The target is a bacterial DUF3820 family protein: MSHDTFNPCIESFGDPGELLELATARMPFGKYQGSLLIDLPEPYVVWFANNGFPDGKLGMMLQTVHTIKVNGLEYLFEPLRKWKG

The starting binder is an antibody Fv: VH: QVQLVQSGAEVKKPGASVKVSCKASGYSLTSSNTNWMRQAPGQGLEWMGWISAYLSKTTYADKFQGRVTFTLDTSISTAYMELSRLRSDDTAVYYCARMVPGESDGDLAKWGQGTLVTVSS VL: DVVMTQSPLSLPVTLGQPASISCRSSQSLVSSYDIIFLHWYLQKPGQSPQLLIYLVSERAWGVPDRFSGSGSGTDFTLKISRVEAEDVGVYYCMQDLQGLRTFGQGTKLEIK

The site combines helical target residues, including Pro43, Tyr44, Trp47 through Asn51 and His66, with loops spanning Pro28 to Tyr32 and Gly52 to Asp55. At the start, the light chain covers Lys31, Pro43, Tyr44 and Trp47, while the heavy chain lies mainly along the stretch from Phe48 to Asp55. Numbering is sequential along each chain and follows no antibody scheme.

All structures and changes in binding described here are computed, not measured. Each mutant is made from, and compared with, the best design so far, called the incumbent.

## Heavy-chain Leu108

Q: Is heavy-chain Leu108 to Gln a gain, a loss or neutral for predicted binding?

A: Neutral. Neither side chain makes lasting contact with the target from this CDR-H3 position, which may be why a polar replacement is tolerated. Nearby, heavy-chain Ser32 replaces heavy-chain Arg98 in hydrogen bonding to the target's Phe53 backbone. The starting design remains the incumbent.

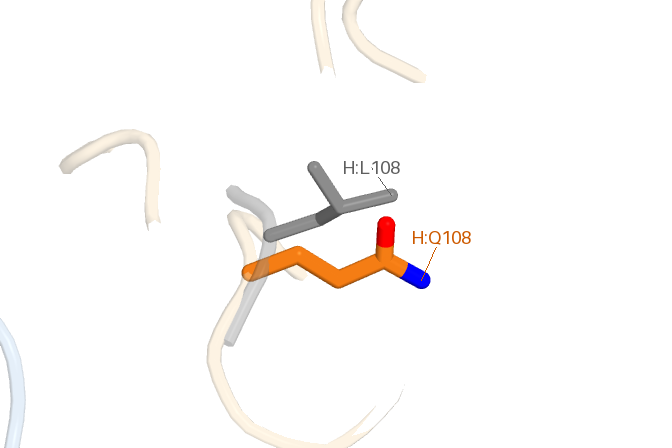
Heavy-chain Leu108 to Gln, with the old side chain gray and the new one orange; target residues, blue in close-ups, are too distant to appear here. Dashes in these pictures mark polar contacts in a single prediction; the text goes by what most predictions agree on, which may be fewer bonds.

## Light-chain Tyr33

Q: Would light-chain Tyr33 to Leu be a step backward for this binder?

A: Yes, predicted binding worsens. The CDR-L1 tyrosine rests against the target's Pro41 and Pro43, and leucine holds neither contact. Aromatic faces stack well on proline rings, so the smaller aliphatic side chain probably lacks the reach and shape for this patch.

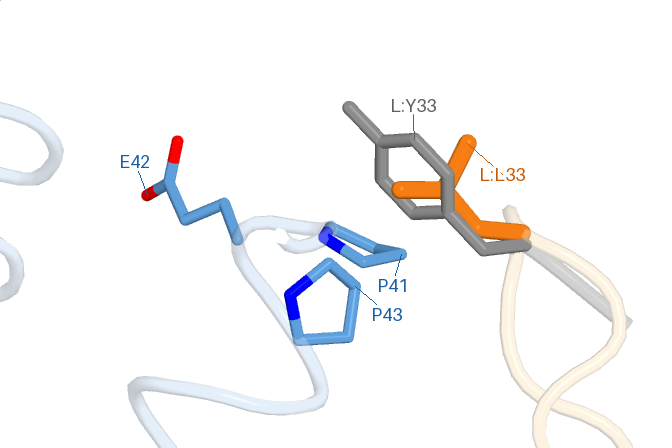
Light-chain Tyr33 to Leu, beside target Pro41, Glu42 and Pro43.

## Light-chain Tyr33 again

Q: Is the interaction with the target likely to be reinforced by light-chain Tyr33 to Trp?

A: No, it is predicted to stay as it is. Tryptophan covers the target's Pro41 and Pro43 as tyrosine does. Together with the leucine mutant, this suggests that an aromatic ring matters here but a larger one adds little. Tyrosine stays.

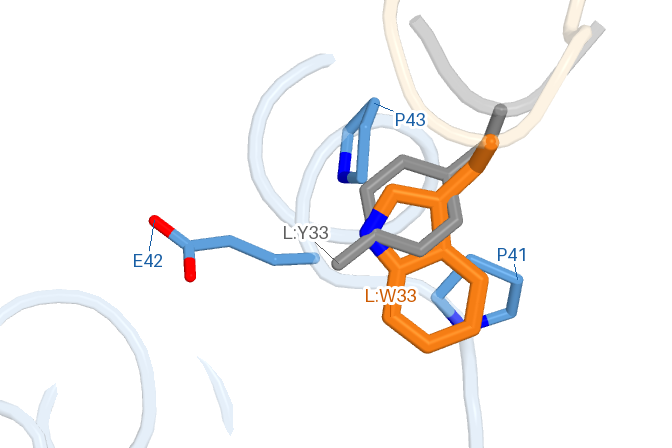
Light-chain Tyr33 to Trp, beside target Pro41, Glu42 and Pro43.

## Light-chain Gly99

Q: What is the expected binding outcome of light-chain Gly99 to Ser?

A: Probably unchanged binding. This CDR-L3 glycine only grazes the target's Asn50. Serine does the same, and its hydroxyl finds no regular partner on the target.

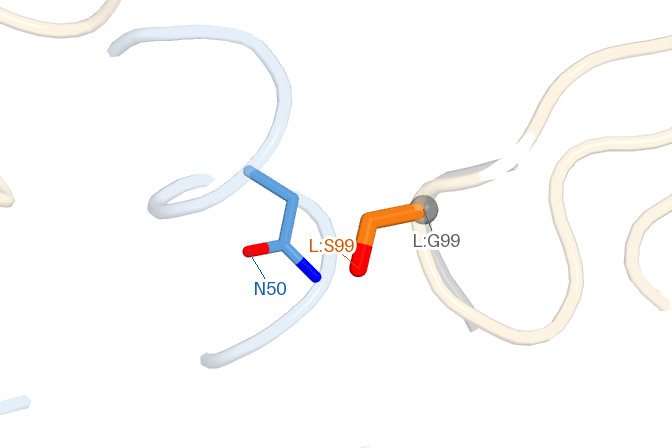
Light-chain Gly99 to Ser, near target Asn50.

## Heavy-chain Pro101

Q: Does heavy-chain Pro101 to Glu count as a gain, a loss or neutral?

A: Neutral for predicted binding, although the binder adopts a different pose. Like the CDR-H3 proline, glutamate lies against the target's Trp47, presumably through its methylene groups. The shift makes the side chain's own effect hard to judge.

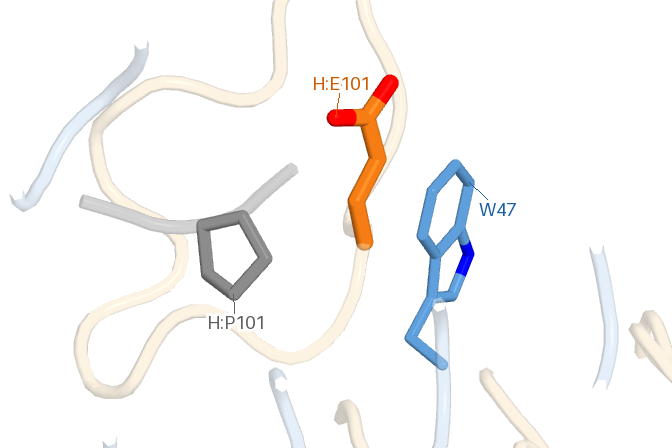
Heavy-chain Pro101 to Glu beside target Trp47, with the old binder laid onto the new pose.

## Heavy-chain Ser28

Q: Would heavy-chain Ser28 to His set this binder back?

A: No, the prediction is more like standing still. Both residues merely brush the target's Asp55 from CDR-H1. Histidine can hydrogen bond to a carboxylate, but no such bond appears here.

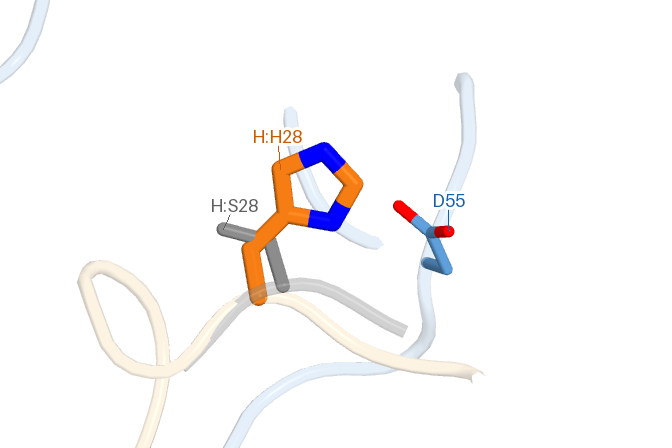
Heavy-chain Ser28 to His, near target Asp55.

## Heavy-chain Ser28 and Leu55, light-chain Asp96

Q: Is the interaction likely to be reinforced by combining heavy-chain Ser28 to Asp, heavy-chain Leu55 to Asn and light-chain Asp96 to Glu?

A: No, it is predicted to be undermined. In the incumbent, heavy-chain Ser28 skims the target's Asp55, heavy-chain Leu55 in CDR-H2 covers its Ala49, and light-chain Asp96 in CDR-L3 hydrogen bonds to its Trp47. The mutant cannot be placed reliably, so its contacts are unknown. Charge repulsion, lost nonpolar contact and an overlong hydrogen bond partner are all plausible, but no single mutation can be blamed.

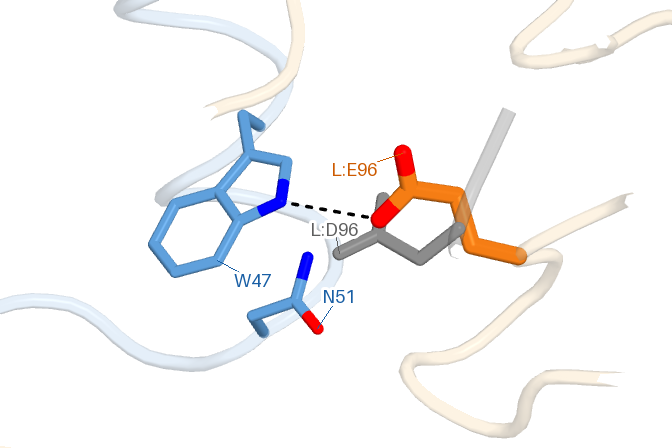
Light-chain Asp96 to Glu, with target Trp47 and Asn51.

## Light-chain Gly99 again

Q: What is the expected binding outcome of light-chain Gly99 to His?

A: Probably unchanged binding. Where glycine hardly reaches the target's Asn50, histidine leans on it and forms a hydrogen bond. The added contact brings no evident benefit, perhaps because an exposed hydrogen bond only replaces one with water.

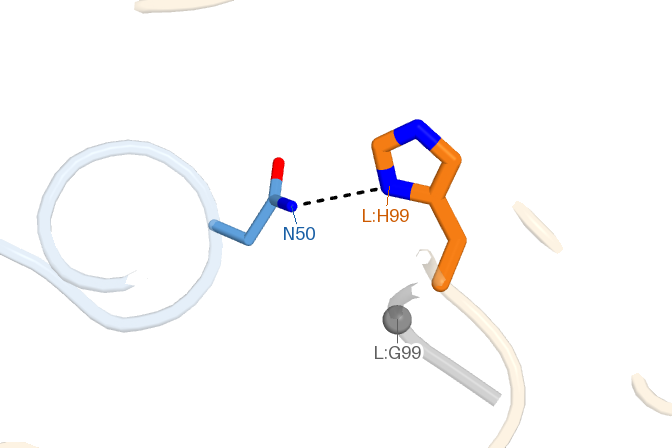
Light-chain Gly99 to His, beside target Asn50.

## Heavy-chain Gly26

Q: How should heavy-chain Gly26 to Gln be labelled: gain, loss or neutral?

A: Neutral, by prediction. This CDR-H1 position has only glancing contact with the target's Asp55 before and after, so the added amide seems to have little to engage.

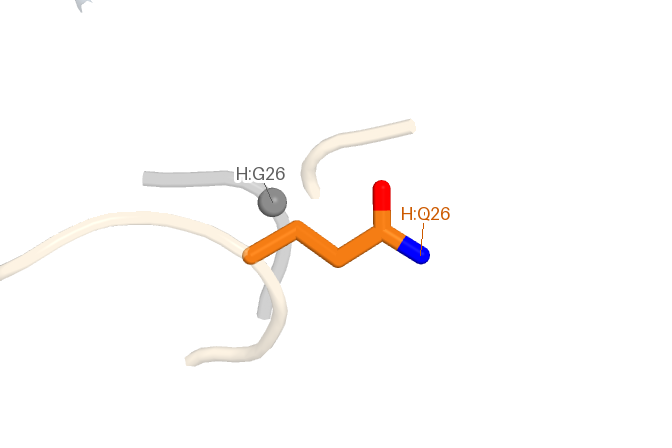
Heavy-chain Gly26 to Gln, with no target residue close enough to draw.

## Light-chain Asp96

Q: Would light-chain Asp96 to Gln be a step backward?

A: Yes, modelled binding worsens. Aspartate hydrogen bonds to the target's Trp47, presumably at the indole NH, whereas the glutamine mutant has no dependable pose. Glutamine can also accept a hydrogen bond, so aspartate's shorter length, its charge or both may matter.

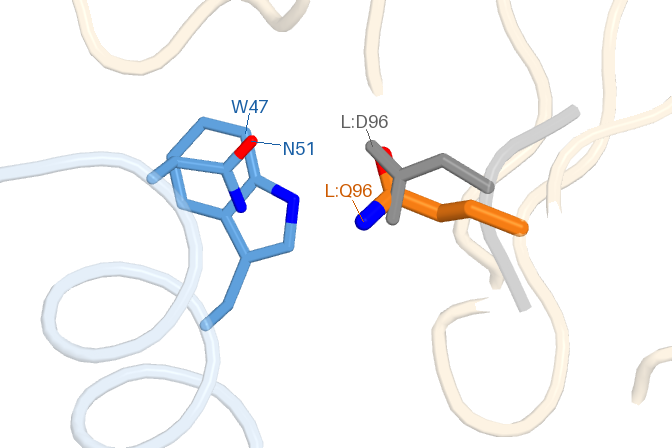
Light-chain Asp96 to Gln, with target Trp47 and Asn51.

## Heavy-chain Pro101 again

Q: Is heavy-chain Pro101 to Met likely to reinforce the interaction?

A: No, predicted binding is left much as it is. Methionine takes proline's place against the target's Trp47 without finding another partner. Meanwhile, heavy-chain Arg98 loses its bond to the target's Phe53 backbone, and heavy-chain Val100 leaves the target's Phe48. A longer nonpolar side chain alone appears insufficient.

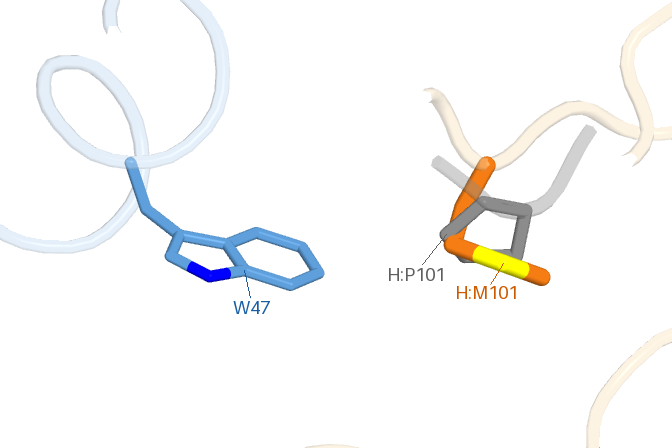
Heavy-chain Pro101 to Met, beside target Trp47.

## Light-chain Leu55

Q: What binding outcome is expected from light-chain Leu55 to Glu?

A: Probably diminished binding. This CDR-L2 leucine nestles among the target's Lys31, Tyr44 and Trp47. Glutamate keeps only Tyr44 and forms no salt bridge with Lys31. Heavy-chain Pro101 and light-chain His39 also lose contact with the target's Trp47, suggesting that a charge here disturbs the packing around that ring.

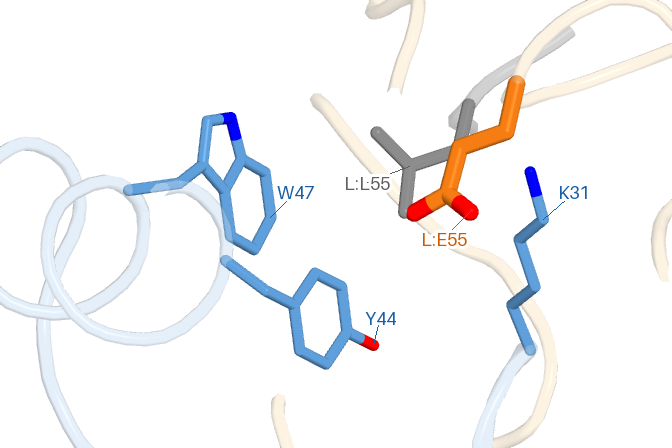
Light-chain Leu55 to Glu, among target Lys31, Tyr44 and Trp47.

## Light-chain Asp96 again

Q: Is light-chain Asp96 to Lys a gain, a loss or neutral?

A: A large predicted loss. No trustworthy pose emerges, so the explanation rests on chemistry. Lysine is longer, reverses the charge and cannot accept a hydrogen bond from the target's Trp47. Along with the glutamine mutant, this points to a need for a short, acidic acceptor.

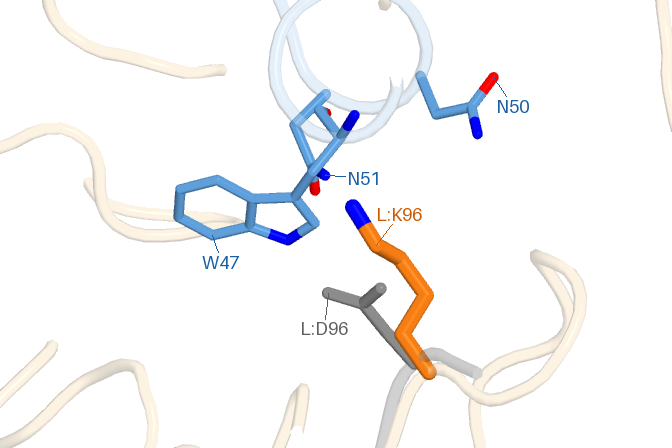
Light-chain Asp96 to Lys, laid onto the earlier design's pose, with target Trp47, Asn50 and Asn51.

## Heavy-chain Pro101 revisited

Q: Would heavy-chain Pro101 to Val be a step backward for this binder?

A: No, a predicted step forward, and this mutant becomes the incumbent. Valine keeps proline's contact with the target's Trp47 and adds Phe48. Its compact, branched shape may suit these rings, since neither glutamate nor methionine engages both.

Neighbouring contacts change too and may contribute. Heavy-chain Val100 trades the target's Phe48 for Phe53, heavy-chain Glu103 reaches its Pro28, and heavy-chain Asp107 hydrogen bonds to its Asp55 backbone. In exchange, heavy-chain Arg98 releases the target's Phe53 backbone and light-chain Leu55 leaves its Lys31.

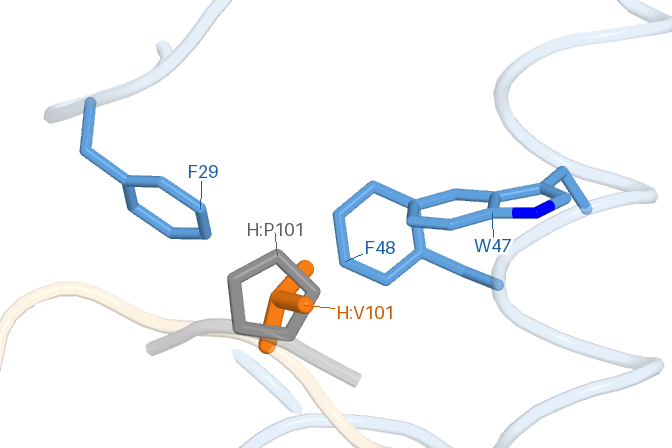
Heavy-chain Pro101 to Val, with target Phe29, Trp47 and Phe48.

## Heavy-chain Met99

Q: Is the interaction likely to be reinforced by heavy-chain Met99 to Gly?

A: No, it is predicted to weaken. Methionine has only marginal contact with the target's Asn51, and glycine with Trp47 and Asn51, so direct contacts explain little. Glycine may loosen CDR-H3: heavy-chain Val100, Glu103 and Asp107 come away from the target's Phe53, Pro28 and Pro54, respectively, although the light chain gains some packing. Methionine stays.

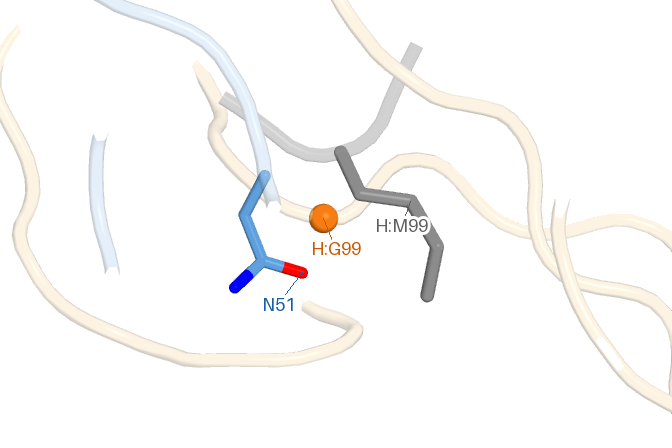
Heavy-chain Met99 to Gly, near target Asn51.

## Heavy-chain Ser31, light-chain Ile35 and Glu58

Q: What is the expected outcome of combining heavy-chain Ser31 to Thr, light-chain Ile35 to Leu and light-chain Glu58 to Asp?

A: Improved binding is predicted, and all three mutations pass into the new incumbent. In CDR-H1, threonine preserves serine's backbone hydrogen bond with the target's Phe53. In CDR-L1, leucine exchanges the target's Pro41 for Lys31 while keeping Tyr32, Pro43 and Tyr44.

In CDR-L2, aspartate sits against the target's Gly30 and Lys31 as glutamate does, but adds a salt bridge to Lys31 and a hydrogen bond to its backbone. The shorter acid may position its charge better, though the gain belongs to the combination.

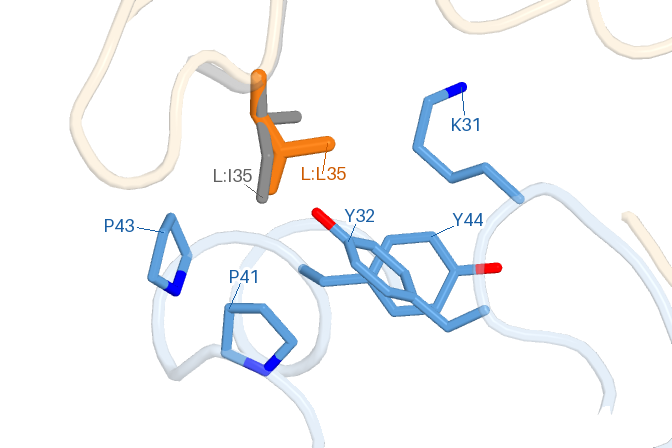
Light-chain Ile35 to Leu, with target Lys31, Tyr32, Pro41, Pro43 and Tyr44.

## Heavy-chain Ser32 and Leu55, light-chain Asp58

Q: Taken together, are heavy-chain Ser32 to Lys, heavy-chain Leu55 to Tyr and light-chain Asp58 to Tyr a gain, a loss or neutral?

A: A predicted loss, so none is kept. Heavy-chain Ser32 scarcely meets the target's Gly52, whereas lysine presses against it, bonds to the Phe53 backbone and forms a salt bridge with Asp55. Heavy-chain Tyr55 keeps leucine's contact with the target's Ala49 and adds His66 and Asn50, hydrogen bonding to the latter.

However, heavy-chain Arg98 loses its own salt bridge to the target's Asp55, and light-chain Tyr58 keeps aspartate's packing but not its polar bonds to the target's Lys31. These losses may outweigh the additions, but the mutations' effects cannot be separated.

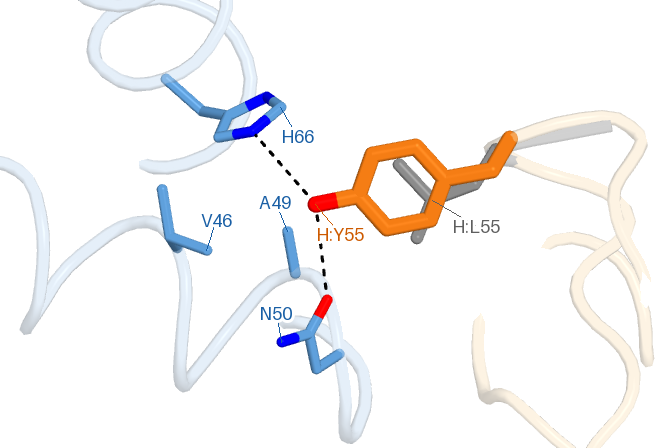
Heavy-chain Leu55 to Tyr, with target Val46, Ala49, Asn50 and His66.

## Light-chain Val56

Q: Would light-chain Val56 to Asn be a step backward?

A: No, it is computed to be a step forward, and the mutant becomes the incumbent. Neither residue makes sustained contact with the target, and light-chain Arg101 loses a hydrogen bond to the target's Asn51, so the contacts do not explain the gain. An indirect effect on the surrounding CDR-L2 loop is possible.

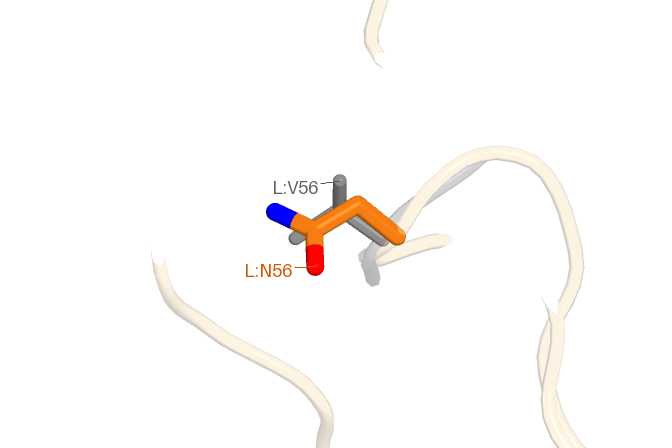
Light-chain Val56 to Asn, with no target residue close enough to draw.

## The best design

The best design overall carries heavy-chain Ser31 to Thr and Pro101 to Val, with light-chain Ile35 to Leu, Val56 to Asn and Glu58 to Asp. Its predicted binding is far better than the starting design's, and its interface is modelled with confidence.

Its sequence is: VH: QVQLVQSGAEVKKPGASVKVSCKASGYSLTTSNTNWMRQAPGQGLEWMGWISAYLSKTTYADKFQGRVTFTLDTSISTAYMELSRLRSDDTAVYYCARMVVGESDGDLAKWGQGTLVTVSS VL: DVVMTQSPLSLPVTLGQPASISCRSSQSLVSSYDLIFLHWYLQKPGQSPQLLIYLNSDRAWGVPDRFSGSGSGTDFTLKISRVEAEDVGVYYCMQDLQGLRTFGQGTKLEIK

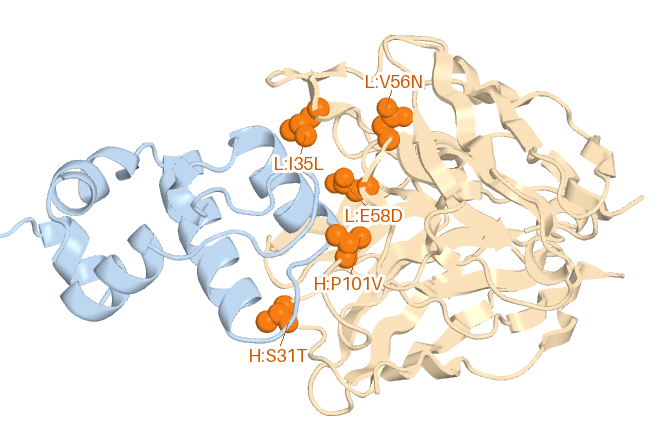
The whole final complex, with the target pale blue, the binder pale orange and side chains that differ from the start as orange spheres.

## What this target wants

The predictions favor enclosing the target's Trp47 with uncharged side chains and giving it a short, acidic hydrogen bond partner. Light-chain Phe37, His39, Tyr54 and Leu55 supply packing, and light-chain Asp96 supplies the bond. Heavy-chain Val101 spans the target's Trp47 and Phe48, faring better than proline, glutamate or methionine.

They also favor an aromatic ring at light-chain position 33, over the target's Pro41 and Pro43. Light-chain Leu35 and Asp58 engage the target's Lys31, though their benefit is seen only together with heavy-chain Thr31. With little or no direct contact, methionine is preferred to glycine at heavy-chain position 99, and asparagine to valine at light-chain position 56.

Other contacts persist without being tested by mutation. Heavy-chain Tyr54 meets the target's Phe53, Gln63 and His66, heavy-chain Arg98 pairs with its Asp55, and heavy-chain Asn33 and light-chain Arg101 bond to its backbone around Asn50.

The predictions argue against replacing light-chain Asp96, especially with lysine, putting an acid at light-chain position 55, or removing the ring at light-chain position 33. Larger polar side chains at the rim, as at heavy-chain positions 26 and 28 or light-chain position 99, bring no predicted gain, even when a new hydrogen bond forms.